# Reshaping an antibody interface with a Chloroflexota monooxygenase

A proline, flanked by a glutamate and an arginine in a surface loop, marked the site on this antibiotic biosynthesis monooxygenase from Chloroflexota. Beside the loop lay a helical face of hydrophobic and polar side chains, and strand residues completed the site.

Target sequence: MYIVVVHSHIQPEHVERFREVTVENAEASRREAGCVRFDVIQQADDPTRFTFIEMFKSKEDGARHLETSHFTKWLEEAVPLMTEPRTRVIYQDVSLT

Starting antibody Fv: VH: EVQLVESGAEVKKPGSSVKVSCKASGGTFKYLDVSWVRQAPGQGLEWMGRIASVFGTIRYAQKFQGRVTITADESTSTAYMELSSLRSEDTAVYYCARDNVQLGYGALGYWGQGTTVTVSS VL: QSALTQPASVSGSLGQSVTISCTGTSSDIGGGNSVSWYQQHPGKAPNLMIYDDLTLPGVSNRFSGSKSGNTASLTISGLQAEDEADYYCSSRADSDTLVFGGGTKLTVL

Predicted starting complex, target first:
């Protein structure tokens, strides 16, 4: 299992647009054969902060996701809405449902 | 394919300035984000700074303390790095580089061919 | 101090494996920032090989990256003559700056 956690900080006036483009990418990503989970969550007390929990069957499937047209589209539409570069951190599973 | 083409080699006297250009072509990401990295003969890589036009930000390495100015002209897809008050220690190859945005910040996936700057009296 | 620490040189025999370390602090690698690895042959620009544990397209799967705490590692298995080069790590540092390691010369015996 290959787990990637992404954090993004969004310009306040662009939060709704970011939700829209990110939900579209998440839905397309879940249709990838190698994608096990693609969750998008927003910080409850700060709506400008988002976390993605991405799980792929393999590291190669995670790399394949980065080459998809829906991810490329997300980059083009979502990156300009951020205040700073997003972060990506690789996790190992300890306990999953 | 993203390509970065830098301006030609320069020979400069101590105390002068040099301005290196970096023209980007190819790719679909419309913002011009460019890092500058130098390498003195026989030495390692040194990050000098970055312009991130997508965020409207410019960052400089502390070592270059106001001697470096990085700019971009979006209309020509060209970034510039100007280093002032040149010293012999500034003799190096100067690279421009861009992030592979699919990966993220600091993944310098695309490099210019390098510009040799020689500082001698 | 934002410089990352790498060994100055590493050597290995054809067909064997080597590991190159890259040690930072809690404000760069240890803060969860991604680590990039570059290969540079003499007279050439650096070439991005690895981003954290991802091997770039077109790069042999003999190259792999890992990270734990303040230290990142590049492992090259099945050493070949063309692997002889300089290797640099880099990481995001304070205020969205970038730092490089000092570089490691790999010699293939």
């Amino acid at each position: 299992m290959y787990i990637v956690v992404v954090h993004s900080h969004i310009q306040p006036e662009h939060v709704e647009r970011f939700r829209e483009v990110t939900v579209e990418n998440a839905e397309a990503s879940r249709r990838e054969a190698g994608c096990v989970r693609f969750d998008v969550i927003q910080q409850a007390d700060d709506p400008t902060r988002f976390t993605f929990i991405e799980m792929f069957k393999s590291k190669e499937d995670g790399a394949r996701h980065l080459e998809t047209s829906h991810f490329t589209k997300w980059l083009e539409e979502a990156v300009p809405l951020m205040t700073e570069p997003r972060t990506r951190v690789i996790y190992q599973d300890v306990s999953l449902t | 394919e993203v390509q970065l083409v830098e301006s030609g080699a320069e020979v400069k006297k101590p105390g002068s300035s040099v301005k290196v250009s970096c023209k980007a072509s190819g790719g679909t990401f419309k913002y011009l984000d460019v890092s500058w990295v130098r390498q003195a003969p026989g030495q390692g890589l040194e990050w000098m700074g970055r312009i991130a036009s997508v965020f409207g930000t410019i960052r400089y390495a502390q070592k270059f303390q106001g001697r470096v100015t990085i700019t971009a002209d979006e209309s020509t897809s060209t970034a510039y790095m100007e280093l002032s008050s040149l010293r012999s220690e500034d003799t190096a190859v100067y690279y421009c580089a861009r992030d592979n945005v699919q990966l993220g910040y600091g993944a310098l996936g695309y490099w210019g061919q390098g510009t040799t700057v020689t500082v001698s009296s | 101090q934002s410089a990352l620490t790498q060994p100055a040189s590493v050597s290995g025999s054809l067909g064997q494996s080597v590991t190159i370390s890259c040690t930072g602090t809690s404000s760069d690698i240890g803060g969860g920032n991604s680590v990039s690895w570059y290969q540079q042959h003499p007279g050439k620009a650096p070439n991005l090989m690895i981003y954290d544990d991802l091997t770039l397209p077109g790069v042999s799967n003999r190259f792999s990256g890992s990270k734990s705490g303040n230290t990142a590692s590049l492992t090259i298995s099945g050493l070949q003559a063309e692997d002889e080069a300089d290797y640099y790590c880099s990481s995001r540092a304070d205020s969205d700056t970038l730092v490089f390691g000092g570089g490691t010369k790999l010699t293939v015996l």

Residues are numbered sequentially along each chain. All structures and changes in binding described here were computed, and none was measured.

In the starting model, heavy-chain Phe55 covered target Val79 and the loop from Met82 to that proline, Pro85. CDR-H1 met the helical face, CDR-H3 made backbone hydrogen bonds to target Arg86, and light-chain Asp53 engaged target Tyr2 and Lys59. Each candidate was built from and compared with the reference, the best design so far, beginning with this one.

## 1. Heavy-chain Q102I/light-chain D52G

Predicted binding was weaker with heavy-chain Q102I/light-chain D52G. Heavy-chain Gln102 had rested against target Leu66, Phe71 and Leu75, while light-chain Asp52 only grazed target Arg88. The candidate could not be placed reliably on the target, so its contacts offered no explanation.

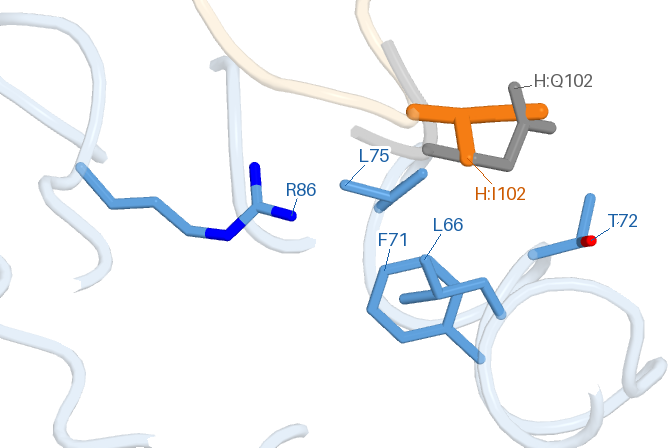
Heavy-chain Q102I, with the old side chain in gray, the new one in orange, and target Leu66, Phe71, Thr72, Leu75 and Arg86 in blue. Dashes in these pictures mark polar contacts in a single prediction; a bond that most other predictions lack is treated as absent in the text.

## 2. Heavy-chain F29S/Y105A

Heavy-chain F29S/Y105A had a negative predicted effect. Heavy-chain Phe29 had packed against target Glu76 and Val79, whereas serine made no lasting contact. Heavy-chain Tyr105 had leaned on target Pro85, which alanine scarcely reached, and heavy-chain Phe55 also lost target Val79. Removing two rings probably left hydrophobic surface uncovered.

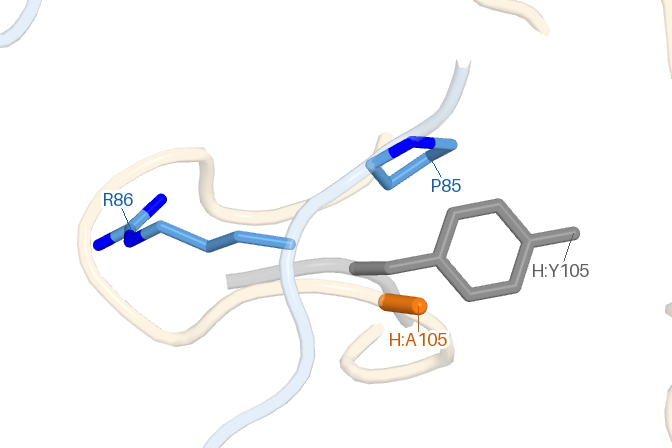
Heavy-chain Y105A beside target Pro85 and Arg86.

## 3. Heavy-chain Q102Y/light-chain D52Y

With heavy-chain Q102Y/light-chain D52Y, predicted affinity was lower. Heavy-chain Tyr102 lay against target Phe71, Thr72 and Leu75, but lacked the glutamine's contact with target Leu66 and its backbone hydrogen bond to target Arg86. Light-chain Tyr52 gained packing on target Val89 and Ile90, and a hydrogen bond to the latter's backbone. The lost bond may have outweighed these gains, although neither substitution was tested alone.

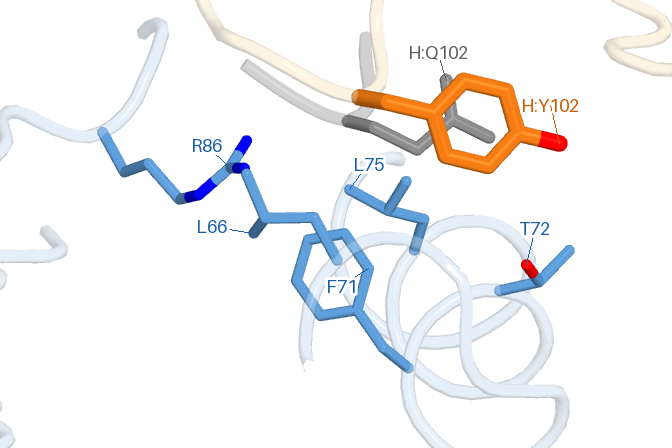
Heavy-chain Q102Y among target Leu66, Phe71, Thr72, Leu75 and Arg86.

## 4. Heavy-chain L103Q

Heavy-chain L103Q was predicted to destabilize the complex. The leucine had only brushed target Leu66, Arg86 and Arg88, and glutamine settled against the first of these. Elsewhere, light-chain Asp53 lost its hydrogen bond and packing with target Tyr2. That indirect loss may explain the result, even though light-chain Asp96 no longer sat near the like charge of target Glu84.

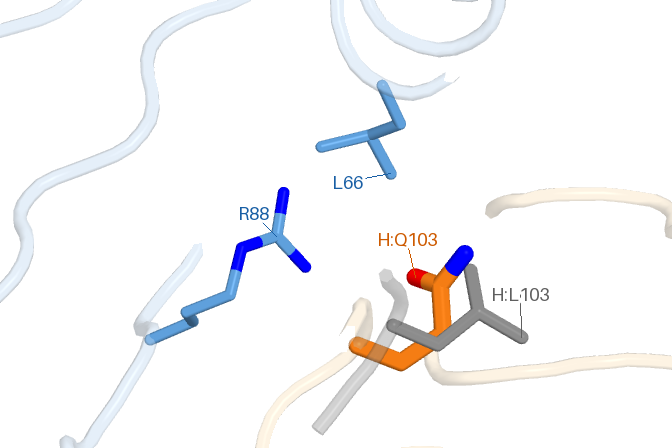
Heavy-chain L103Q with target Leu66 and Arg88.

## 5. Heavy-chain V101P/Y105P

The modelled interface deteriorated with heavy-chain V101P/Y105P. Heavy-chain Val101 had touched target Leu75 and bonded through its backbone to target Arg86, while heavy-chain Tyr105 had met target Pro85. No dependable binding geometry emerged for the candidate. Proline restricts the backbone, so two of them may have distorted CDR-H3.

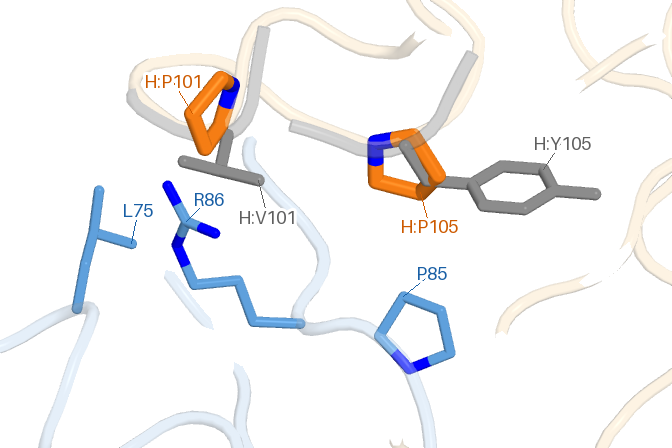
Heavy-chain V101P/Y105P near target Leu75, Pro85 and Arg86.

## 6. Heavy-chain Y31W/light-chain R92Y

Heavy-chain Y31W/light-chain R92Y made predicted binding much stronger, and this candidate became the reference. Where heavy-chain Tyr31 had reached only target Pro80, the larger tryptophan spanned target Glu76, Val79 and Pro80. Target Thr72 gained packing from heavy-chain Phe29 and a hydrogen bond from heavy-chain Gln102.

Light-chain Tyr92, like the arginine before it, merely skimmed the target loop, and light-chain Asp96 was no longer close to target Glu84. Broader coverage of the helix and less charge repulsion were both plausible contributors, but the credit belonged to the pair.

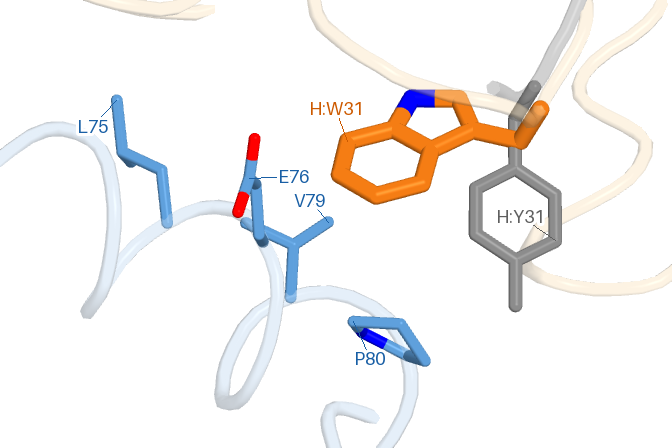
Heavy-chain Y31W with target Leu75, Glu76, Val79 and Pro80.

## 7. Heavy-chain F55N/G104Y

Predicted affinity was far lower for heavy-chain F55N/G104Y. Heavy-chain Phe55 had covered target Val79, Met82, Thr83, Glu84 and Pro85, while heavy-chain Gly104 had no regular partner. The candidate's placement was too uncertain to assign contacts, but a small, polar asparagine was probably a poor replacement for so broadly engaged a ring.

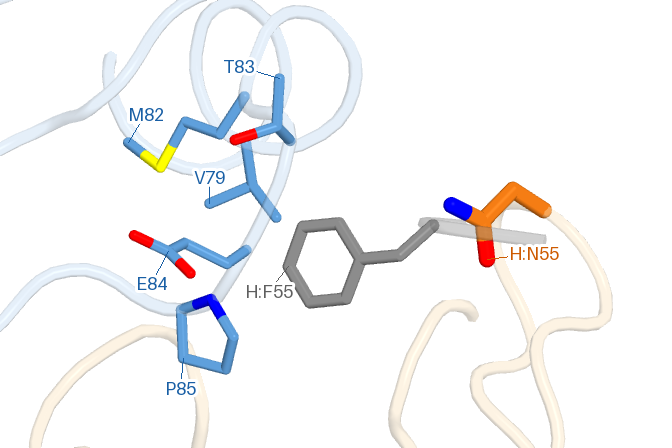
Heavy-chain F55N, overlaid on the reference's pose, with target Val79 and Met82 through Pro85.

## 8. Heavy-chain G104Y

On its own, heavy-chain G104Y had a negative predicted effect. Unlike glycine, the tyrosine packed along target Arg86, Thr87 and Arg88, and light-chain Asp52 gained a salt bridge to target Arg88. However, heavy-chain Gln102 lost target Phe71, suggesting that the added bulk shifted CDR-H3. The milder loss here implied that heavy-chain F55N had added to the damage in candidate 7.

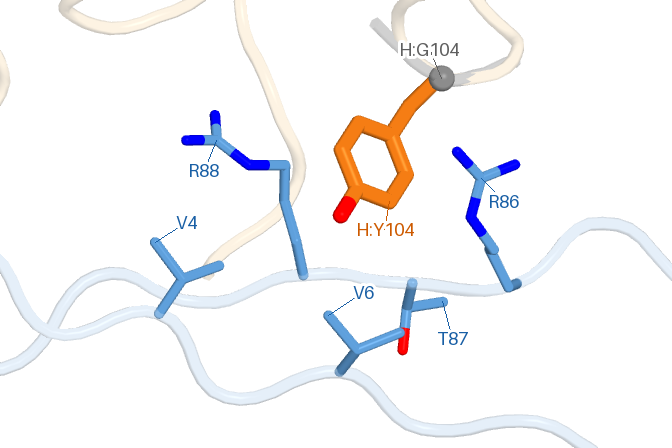
Heavy-chain G104Y with target Val4, Val6, Arg86, Thr87 and Arg88.

## 9. Heavy-chain Y105F

Heavy-chain Y105F left predicted binding about the same and was not carried forward. Phenylalanine preserved the contact with target Pro85 and added target Val79. The tyrosine's hydroxyl therefore seemed to contribute little.

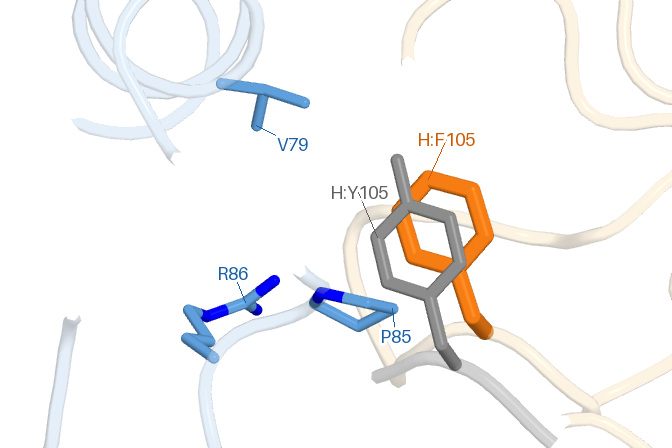
Heavy-chain Y105F beside target Val79, Pro85 and Arg86.

## 10. Light-chain D96S

The predicted effect of light-chain D96S was roughly neutral, so the reference stood. The aspartate had made only glancing contact with target Pro85, and serine made none consistently. With the close approach to target Glu84 already gone, there was probably little repulsion left to relieve.

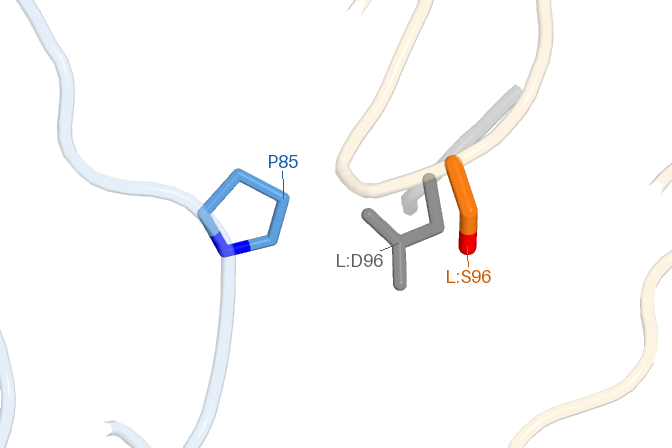
Light-chain D96S near target Pro85.

## 11. Heavy-chain W31Y/V101P

Heavy-chain W31Y/V101P was predicted to destabilize the complex severely. The restored tyrosine held target Pro80 but gave up target Glu76 and Val79. The proline kept the backbone hydrogen bond to target Arg86 but lost target Leu75.

Heavy-chain Gln102 also lost its bond to target Thr72, and light-chain Asp53 its packing on target Tyr2. New contacts, from heavy-chain Thr28 to target Glu76 and heavy-chain Gln102 to target Leu66, evidently did not compensate.

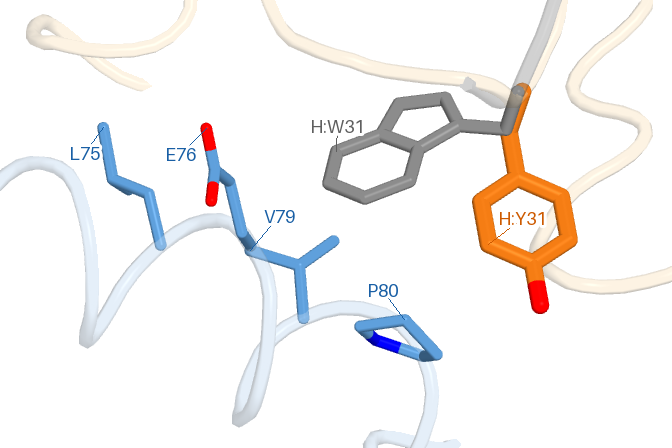
Heavy-chain W31Y with target Leu75, Glu76, Val79 and Pro80.

## 12. Heavy-chain F29S/W31Y

Predicted binding was much weaker after heavy-chain F29S/W31Y. Serine abandoned the phenylalanine's contacts with target Thr72, Leu75 and Glu76, and tyrosine again reached only target Pro80. Heavy-chain Val101 lost target Leu75 as well. Shrinking both CDR-H1 side chains appeared to loosen the antibody's hold on the helix.

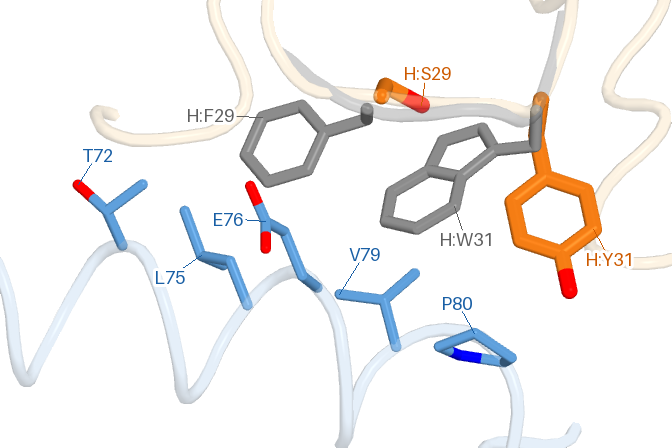
Heavy-chain F29S/W31Y with target Thr72, Leu75, Glu76, Val79 and Pro80.

## 13. Heavy-chain F55I/Y105T

With heavy-chain F55I/Y105T, the modelled interface deteriorated sharply. Isoleucine retained only target Thr83 and Glu84 from the phenylalanine's footprint. Threonine still met target Pro85 and added a hydrogen bond to the backbone of target Arg86. Meanwhile, heavy-chain Val54 lost target Val79, and heavy-chain Phe29 and Gln102 both lost target Thr72. The new bond apparently could not repay such widespread losses.

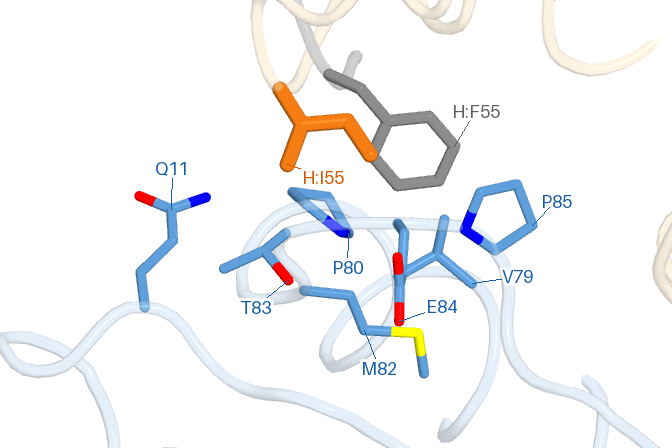
Heavy-chain F55I with target Gln11, Val79, Pro80 and Met82 through Pro85.

## 14. Heavy-chain R50M/F55M

Heavy-chain R50M/F55M had a strongly negative predicted effect. Heavy-chain Met55 kept the ring's partners except target Thr83, and heavy-chain Met50 lost the arginine's faint touch on target Pro85. Heavy-chain Val54 again lost target Val79, heavy-chain Gln102 lost its bond to target Thr72, and light-chain Asp96 returned close to target Glu84. A flexible side chain may have replaced the ring poorly, and removing a positive charge may have worsened repulsion between the acids.

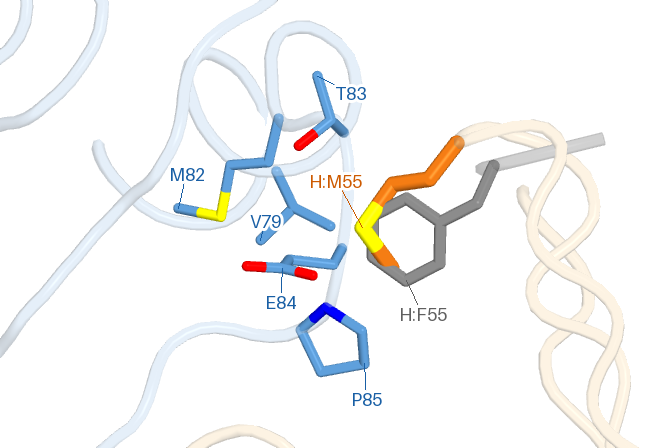
Heavy-chain F55M with target Val79 and Met82 through Pro85.

## 15. Heavy-chain V101W

Predicted affinity was higher with heavy-chain V101W, which entered the reference. Tryptophan packed against target Val79 instead of target Leu75, while the backbone hydrogen bond to target Arg86 persisted. As the only substitution, it accounted for the gain, probably by burying more hydrophobic surface without disturbing the backbone.

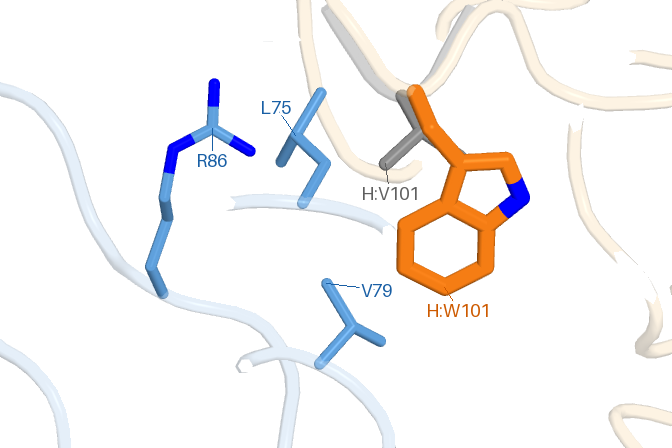
Heavy-chain V101W among target Leu75, Val79 and Arg86.

## 16. Heavy-chain A52Y/Q102W

Heavy-chain A52Y/Q102W was predicted to stabilize the complex, and the candidate became the reference. Heavy-chain Tyr52 reached target Pro85, where alanine had made no stable contact, and heavy-chain Trp101 now touched that proline too.

Heavy-chain Trp102 kept the glutamine's packing on target Phe71 and Leu75 and hydrogen bonds to target Thr72 and Arg86, while adding packing on that threonine. An indole offers both a broad face and a hydrogen-bond donor, which may suit this mixed surface, though the two substitutions were not separated.

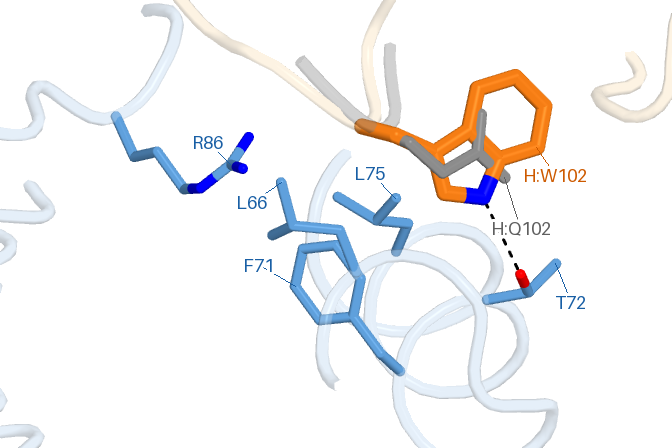
Heavy-chain Q102W among target Leu66, Phe71, Thr72, Leu75 and Arg86.

## The resulting design

Candidate 16 was the best overall, with much stronger predicted binding than the start and a confidently modelled interface. It carried heavy-chain Y31W/A52Y/V101W/Q102W and light-chain R92Y.

Final sequence: VH: EVQLVESGAEVKKPGSSVKVSCKASGGTFKWLDVSWVRQAPGQGLEWMGRIYSVFGTIRYAQKFQGRVTITADESTSTAYMELSSLRSEDTAVYYCARDNWWLGYGALGYWGQGTTVTVSS VL: QSALTQPASVSGSLGQSVTISCTGTSSDIGGGNSVSWYQQHPGKAPNLMIYDDLTLPGVSNRFSGSKSGNTASLTISGLQAEDEADYYCSSYADSDTLVFGGGTKLTVL

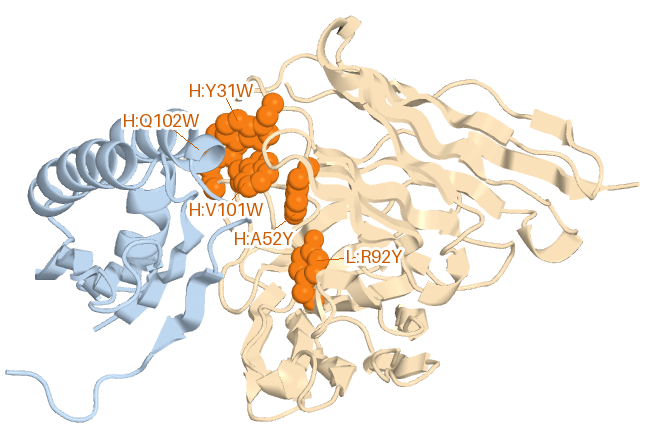
The whole final complex, with the target in pale blue, the binder in pale orange and side chains that differ from the start as orange spheres.

## What this target wants from a binder

The predictions favored broad aromatic coverage from the helical face to the proline loop. Heavy-chain Phe29 and Trp31 covered target Leu75, Glu76, Val79 and Pro80, while heavy-chain Trp102 combined packing near target Phe71 with a hydrogen bond to target Thr72. Heavy-chain Tyr52, Phe55, Trp101 and Tyr105 surrounded target Pro85, with phenylalanine serving about equally well at the last position. Favored designs also preserved the CDR-H3 backbone bonds to target Arg86 and the contacts of light-chain Asp53 with target Tyr2 and Lys59.

The predictions disfavored smaller side chains at heavy-chain positions 29 and 31, nonaromatic ones at heavy-chain 55 and 105, and proline at heavy-chain 101, although all that evidence came from paired substitutions. Heavy-chain L103Q and G104Y were each unfavorable alone, despite making new contacts. Added bulk was favored where it extended hydrophobic coverage and left the existing hydrogen bonds and neighboring packing largely intact.